# Side-chain requirements for a minibinder against Enhancer of rudimentary homolog

Enhancer of rudimentary homolog is a small, highly conserved eukaryotic protein. The site considered here combines an exposed β-strand and its preceding loop with a neighbouring helical surface, formed mainly by the C-terminal helix.

Target sequence: MSHTILLVQPTKRPEGRTYADYESVNECMEGVCKMYEEHLKRMNPNSPSITYDISQLFDFIDDLADLSCLVYRADTQTYQPYNKDWIKEKIYVLLRRQAHQAGK

Starting design, a 92-residue minibinder: QNFKGGLRLIFTKDYKTGKLTIKLKSGDLEVTSEVDKDSDEFIDLAFDMFKALDKNDEAKAKKLLKEAENKPEIVRQFAKVFRSYYDKYFNQ

Predicted complex (target, then binder):
Amino acid sequence: MSHTILLVQPTKRPEGRTYADYESVNECMEGVCKMYEEHLKRMNPNSPSITYDISQLFDFIDDLADLSCLVYRADTQTYQPYNKDWIKEKIYVLLRRQAHQAGK
Amino acid sequence: QNFKGGLRLIFTKDYKTGKLTIKLKSGDLEVTSEVDKDSDEFIDLAFDMFKALDKNDEAKAKKLLKEAENKPEIVRQFAKVFRSYYDKYFNQ
């Protein structure tokens, strides 16, 4: 497990910067998806469910002024930074796995 | 240029149950995660093609279309749609 810190800047205003921490990269990527899903819930509070496609999620990420994460590396005892493109790739892997498992 | 209109990977999450439903849609063709065992190969093709289009990677898209010819029938049906889309997107 790699402690992972998510760094979020929603707009160009630095005062809006926040962070969250997770016990793993996978939990961090789930957290990014939840951030978008909560956004959708607020936009459509009367709907019994949320529906989106992957390009809508990625557009949401692109619209954030900044999104990055720091992943703890035990071999170096340091946090390695990763950008939006890396985060999109990890989310892509997560969603692909969820897609394969949803038919159970 | 973000041309993503022909292929959609759609997630639906129910608030009460937390149930996840995943659909792959290309025009009139639709496959859900609950359809059959062949849906895994369709899901792989759809995700890989979607990624290639997102990155404007013509070489990868062409390779994926070629590989789809050797897949189960449902994947070959969608490969015809992907080929029409590929021709429109890359060969203008």
């Amino acid at each position: 497990m790699s402690h992972t810190i998510l760094l979020v800047q929603p707009t160009k205003r630095p005062e809006g910067r926040t962070y969250a921490d997770y016990e793993s990269v996978n939990e961090c990527m789930e957290g990014v998806c939840k951030m978008y899903e909560e956004h959708l819930k607020r936009m459509n509070p009367n709907s019994p469910s949320i529906t989106y496609d992957i390009s809508q999620l990625f557009d949401f990420i692109d619209d954030l002024a900044d999104l990055s994460c720091l992943v703890y590396r035990a071999d170096t005892q340091t946090y390695q930074p990763y950008n939006k493109d890396w985060i999109k790739e990890k989310i892509y892997v997560l969603l692909r796995r969820q897609a394969h498992q949803a038919g159970k | 240029q973000n041309f993503k209109g022909g292929l959609r990977l759609i997630f639906t999450k129910d608030y009460k149950t937390g149930k996840l439903t995943i659909k792959l849609k290309s025009g009139d063709l639709e496959v859900t995660s609950e359809v059959d065992k062949d849906s895994d190969e369709f899901i792989d093709l759809a995700f890989d093609m979607f990624k290639a289009l997102d990155k404007n990677d013509e070489a990868k898209a062409k390779k994926l279309l070629k590989e789809a010819e050797n897949k189960p029938e449902i994947v070959r049906q969608f490969a015809k749609v992907f080929r029409s889309y590929y021709d429109k997107y890359f060969n203008q």

All structures and effects on binding described here are computed predictions, not measurements.

In the starting design, the binder's first strand pairs with the target's strand: binder L9, F11 and K13 form backbone hydrogen bonds with target I54, Y52 and I50, respectively. The binder's first helix lies against the target's C-terminal helix, between target E89 and H100. Each candidate applies one or more substitutions to the running best, initially the starting design.

## 1. K13M/K55R

As far as binding the target goes, K13M/K55R is predicted to be detrimental. In the starting design, binder K13 in the first strand forms a salt bridge with target E37, and binder K55 in the first helix forms one with target E89. The candidate cannot be placed reliably on the target. Methionine removes a charge while arginine keeps one, but their effects cannot be separated.

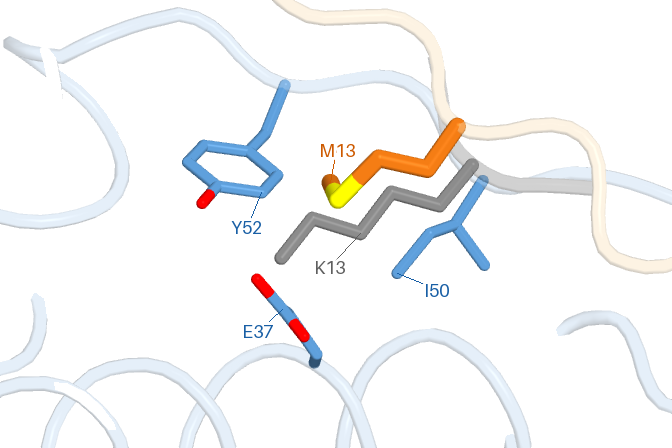
K13M, with the old side chain in gray, the new one in orange, and target E37, I50 and Y52 in blue. These views use one predicted model apiece and draw its polar contacts as dashes; the text follows the consensus of the predictions, so the two can differ.

## 2. L9K

Carrying L9K, the design is expected to bind more weakly than the running best. Binder L9 pairs through its backbone with target I54, and with lysine no dependable binding mode emerges. Lysine could make the same backbone bond, so the difficulty may lie in placing a charge where a hydrophobic side chain normally sits.

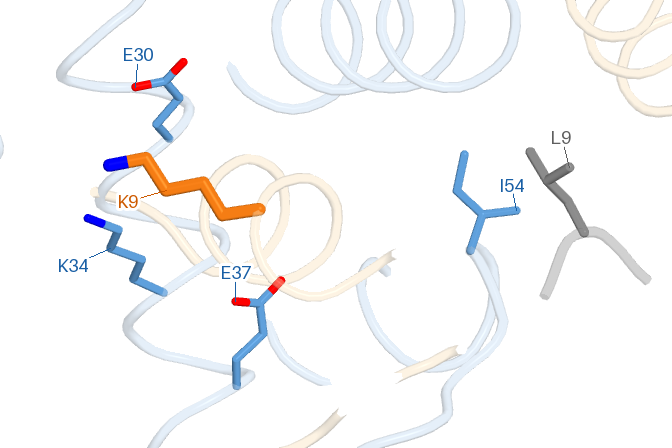
L9K, superimposed on the earlier design's pose, with target E30, K34, E37 and I54.

## 3. F50Y

Following F50Y, predicted binding to the target is enhanced. Binder F50, in the first helix, rests against target I54. Tyrosine preserves that contact and adds a hydrogen bond to the backbone of target S55, suggesting that its hydroxyl finds a polar partner beside the hydrophobic patch. This candidate becomes the running best.

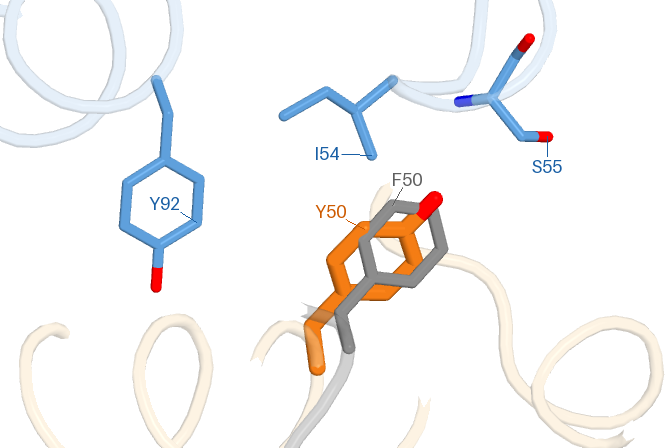
F50Y beside target I54, S55 and Y92.

## 4. F47H

For modelled binding, F47H is strongly detrimental. Binder F47 projects from the first helix against target Y92, L95, R96 and A99, whereas the histidine candidate has no well-defined position on the target. A smaller, more polar ring is probably a poor match for this largely nonpolar surface.

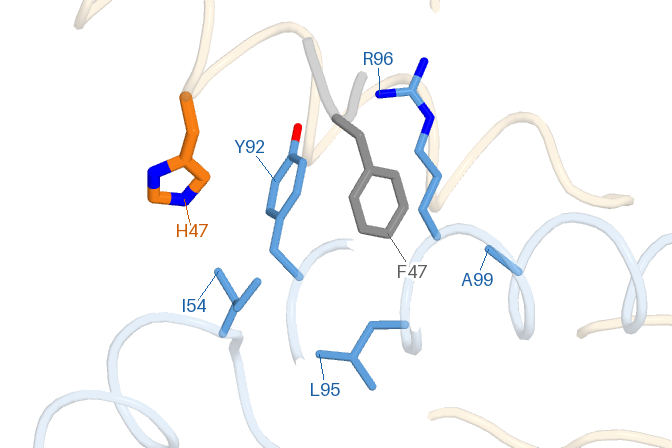
F47H, overlaid on the earlier design's pose, with target I54, Y92, L95, R96 and A99.

## 5. K13M/D40S

With K13M/D40S, the design is predicted to be a much weaker binder than the running best. Before the change, binder K13 pairs with and leans against target I50, while binder D40, in the first helix, hydrogen bonds to target H100. The new complex is too uncertain to interpret, and the loss cannot be assigned to either substitution.

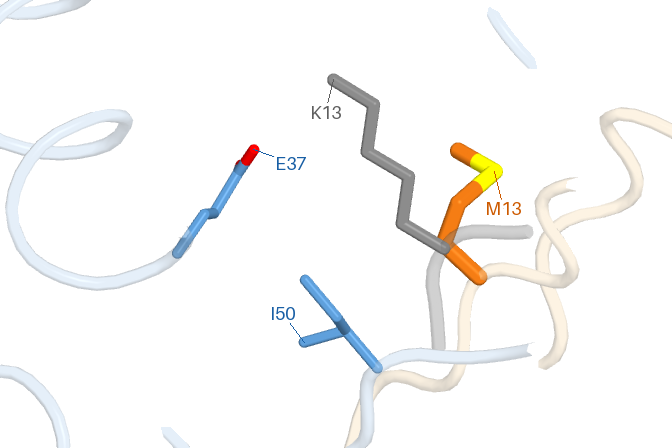
K13M near target E37 and I50.

## 6. K13V/Y50E

After K13V/Y50E, computed binding is greatly reduced, and no convincing complex forms. Valine shortens the binder side chain beside target I50, and glutamate puts a charge in place of the ring against target I54. Either could disturb the packing, although neither is tested alone.

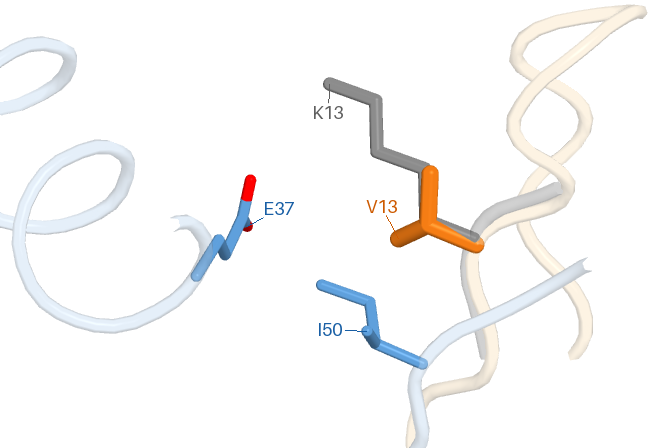
K13V near target E37 and I50.

## 7. D44E

In terms of predicted binding, D44E is detrimental. Binder D44, in the first helix, forms a salt bridge with target R96 and a hydrogen bond with target H100. Glutamate retains both, but its packing shifts from R96 to H100. The longer side chain may fit less comfortably, though such similar contacts do not fully explain the decline.

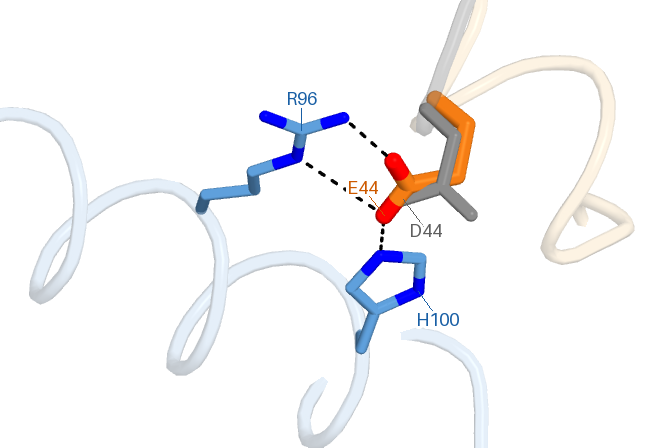
D44E with target R96 and H100.

## 8. I43G

Carrying I43G, the design is expected to bind far more weakly than the running best. Binder I43 covers target A99 and H100, and the glycine candidate cannot be docked with confidence. Glycine removes the hydrophobic side chain and tends to destabilise helices, so both packing and the shape of the first helix may suffer.

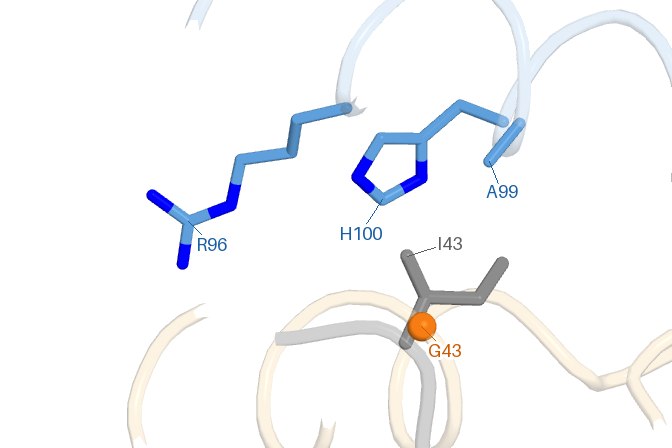
I43G opposite target R96, A99 and H100.

## 9. K4L/I10W

Following K4L/I10W, modelled binding falls sharply, leaving the binder's placement unresolved. In the running best, binder K4, in a loop, only grazes target S55, and binder I10 lightly brushes target T51, Y52 and D53. Tryptophan may be too bulky beside the paired strands, but these marginal contacts explain little, and K4L may contribute.

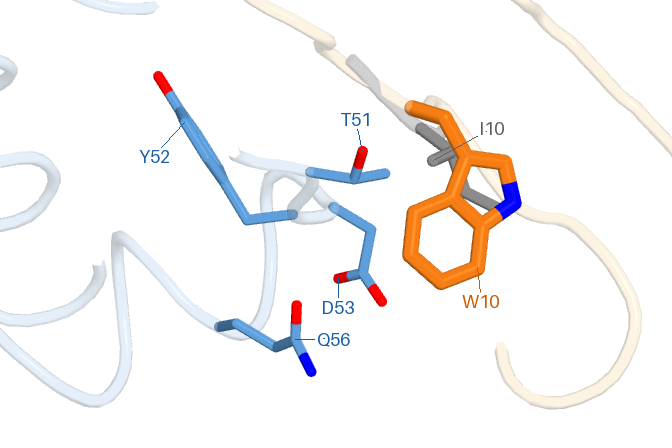
I10W alongside target T51, Y52, D53 and Q56.

## 10. F11W/D44H

As far as binding goes, F11W/D44H is predicted to be roughly neutral. Binder W11 keeps the strand pairing and the packing against target Y52 and L95, and extends to target Q98 and A99. Binder H44, however, loses the salt bridge to target R96 and the hydrogen bond to target H100. Other contacts shift toward the target's C-terminus. Gains and losses may cancel, and the pair is not carried forward.

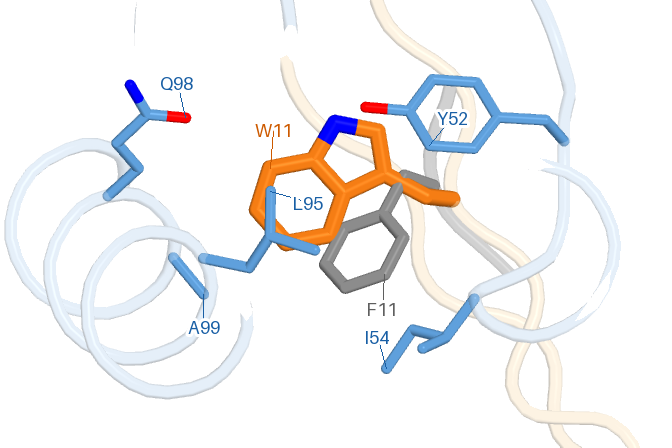
F11W among target Y52, I54, L95, Q98 and A99.

## 11. Y15P

With Y15P, the design is modelled as a weaker binder than the running best. Binder Y15, in the loop after the first strand, contacts target K41 and the stretch from S47 to I50, and forms a backbone hydrogen bond with target P48. Proline retains only packing against P48 and S49, consistent with its short reach and lack of an amide hydrogen.

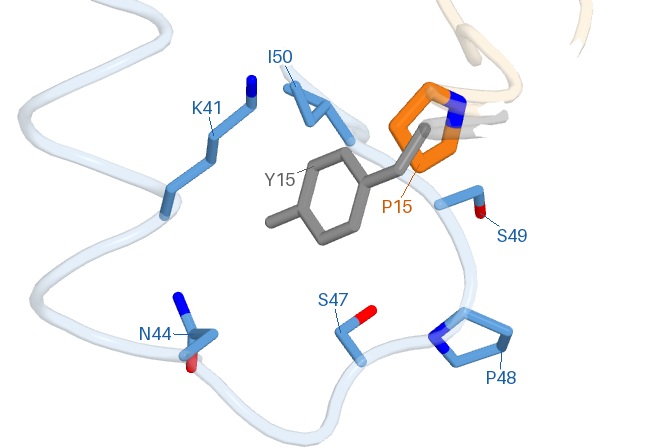
Y15P with target K41, N44, S47, P48, S49 and I50.

## 12. I10T

After I10T, predicted binding is reduced, and no reliable bound arrangement is found. Binder I10 makes only glancing contact with target T51, Y52 and D53, so the contacts offer no clear cause. Since threonine is also β-branched, the size or hydrophobicity of isoleucine may be what matters.

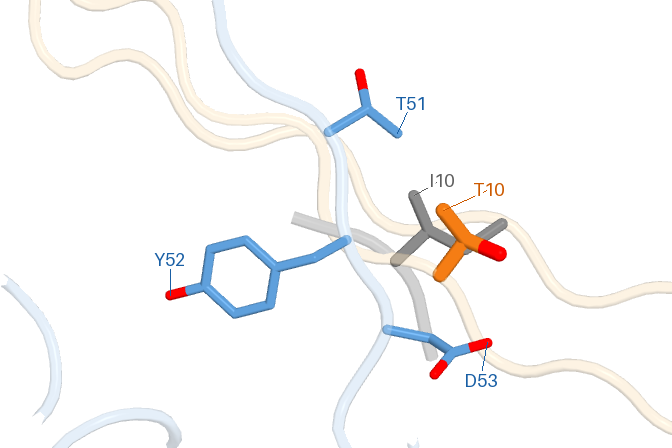
I10T alongside target T51, Y52 and D53.

## 13. L9V/D44Q

For computed binding, L9V/D44Q is highly detrimental, and the resulting complex is poorly defined. Valine shortens binder L9, which lies against target I54 in the running best. Glutamine removes the charge with which binder D44 pairs with target R96. Either loss is a plausible cause.

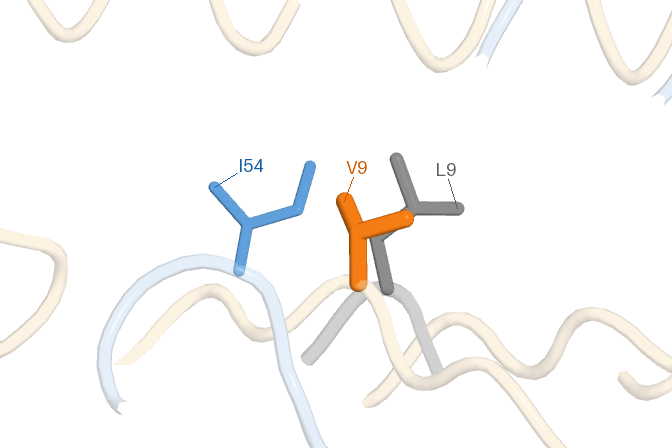
L9V next to target I54.

## 14. F47Y/D48P

Carrying F47Y/D48P, the design is expected to bind less well than the running best. Binder Y47 gains a hydrogen bond to target E89 but no longer lies against target L95 or A99. Binder P48 gives up the aspartate's salt bridge to target R96 and its backbone hydrogen bond to target Y92, and surrounding contacts rearrange. Proline may distort the first helix, so the effect of tyrosine alone remains unknown.

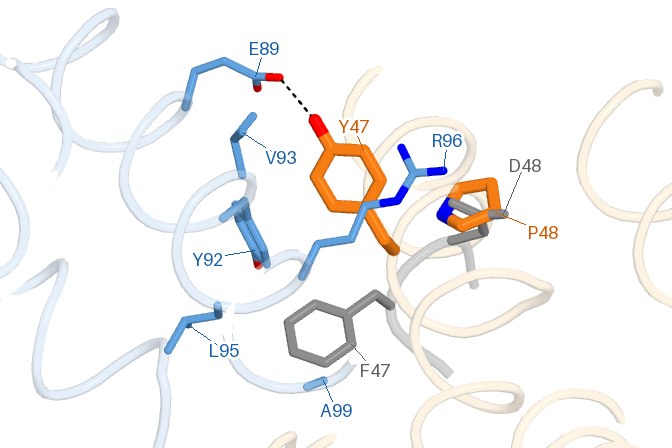
F47Y/D48P facing target E89, Y92, V93, L95, R96 and A99.

## 15. K51I

Following K51I, modelled binding is enhanced. Binder K51, in the first helix, lies against target Y92 and forms a salt bridge with target E89. Isoleucine keeps the Y92 contact, while binder K55 regains its starting salt bridge to E89 and binder D54 gains a hydrogen bond to Y92. A nonpolar side chain seems to suit the aromatic ring when a neighbour can supply the charge. K51I joins F50Y in the running best.

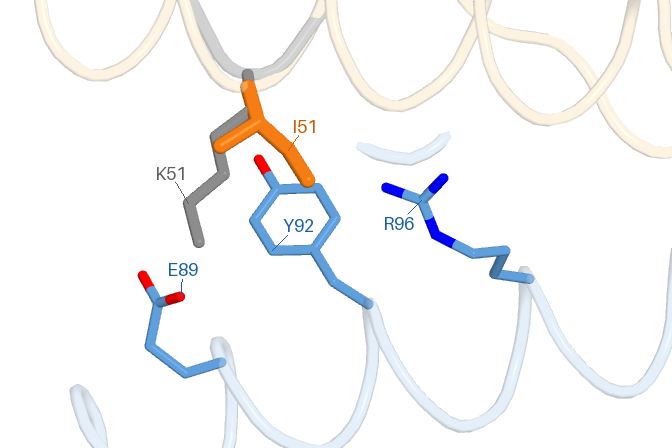
K51I with target E89, Y92 and R96.

## 16. D14N

In terms of predicted binding, D14N is essentially neutral. Binder D14, at the end of the first strand, skims target P48 and S49, and asparagine settles more closely against S49. Binder L20 gains contact with target A102, while packing against target S47 and I50 is lost. These small exchanges appear to balance, and the running best is unchanged.

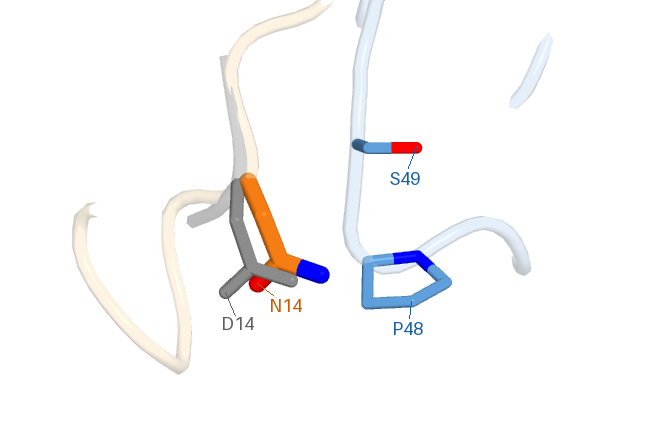
D14N beside target P48 and S49.

## 17. F47S

With F47S, the design is predicted to be a far weaker binder than the running best. The ring of binder F47 sits against target Y92, L95 and R96, and without it no credible complex is obtained. Serine thus echoes histidine, supporting the inference that this position needs a large hydrophobic side chain.

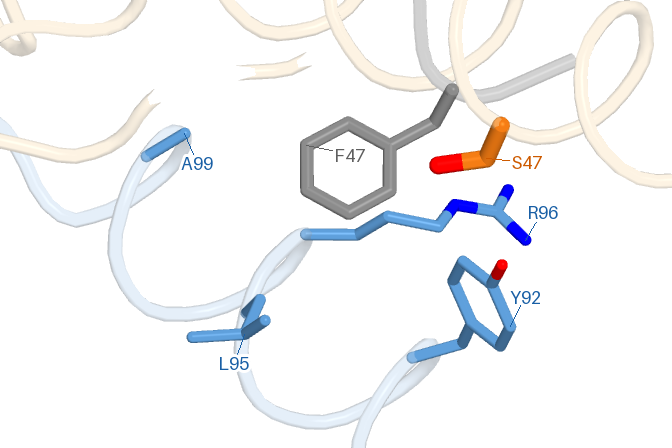
F47S opposite target Y92, L95, R96 and A99.

## 18. D40S/S84D

After D40S/S84D, computed binding is greatly enhanced. Binder S40 scarcely reaches target H100, to which D40 was hydrogen bonded, and binder position 84, in the third helix, has no persistent target contact before or after. Elsewhere, binder K13 exchanges packing against target I50 for packing and a hydrogen bond with target Y52. Binder L20 reaches target A102, and binder F11 loses its packing against target Y52 and L95.

The local contacts do not explain so large a gain, which may reflect a resettling of the interface, and neither substitution can take sole credit. Both are carried forward. Since D40S is tolerated here, K13M becomes the likelier cause of the decline in candidate 5, although the backgrounds differ.

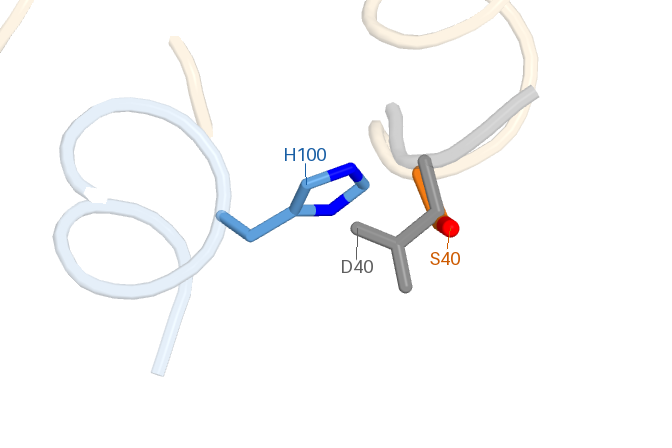
D40S near target H100.

## The final design

The best design overall is candidate 18, which carries D40S/F50Y/K51I/S84D. It is predicted to bind far better than the starting design, with a confidently modelled interface.

Final sequence: QNFKGGLRLIFTKDYKTGKLTIKLKSGDLEVTSEVDKDSSEFIDLAFDMYIALDKNDEAKAKKLLKEAENKPEIVRQFAKVFRDYYDKYFNQ

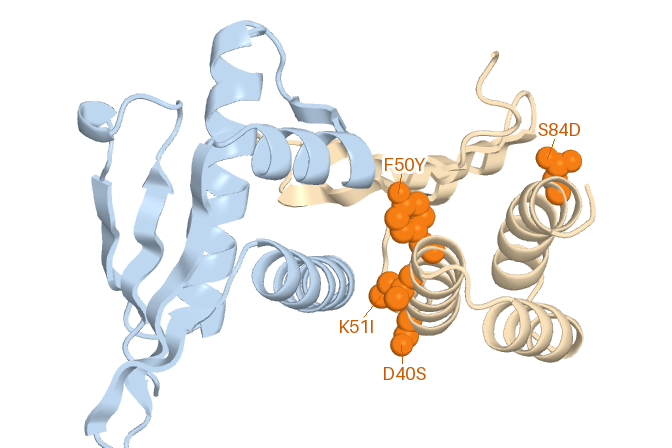
The final complex, with the target in pale blue, the binder in pale orange, and side chains that differ from the start as orange spheres.

## What the target wants from a binder

The predictions favour a binder that pairs a strand with the target's exposed strand and lays a helix against its C-terminal helix. Binder L9, F11, K13 and Y15 supply the backbone pairing. Leucine is preferred to lysine at position 9, isoleucine to threonine at 10, and tyrosine to proline at 15. Position 11 appears to accommodate either phenylalanine or tryptophan. Lysine at 13 reaches target E37, Y52 and Q98 in the final model, and every candidate replacing it fares worse, though always with a second substitution.

On the binder's helix, the predictions favour hydrophobic bulk at I43 and F47, against target L95, R96, A99 and H100. Tyrosine suits binder position 50, where it finally rests against target I54 and Y92 without its earlier hydrogen bond, and isoleucine suits position 51, also against target Y92. Complementary polar residues surround this centre: binder D44 and D48 pair with target R96, binder D54 with target Y92, and binder K55 with target E89. Serine at binder position 40 and aspartate at 84 are favoured together, for reasons that remain unclear.

The substitutions most clearly disfavoured are small or polar replacements for binder F47 and glycine at position 43. The predictions also argue against lysine at 9, lengthening the aspartate at 44, and proline in the contacting loop or, less certainly, within the interface helix.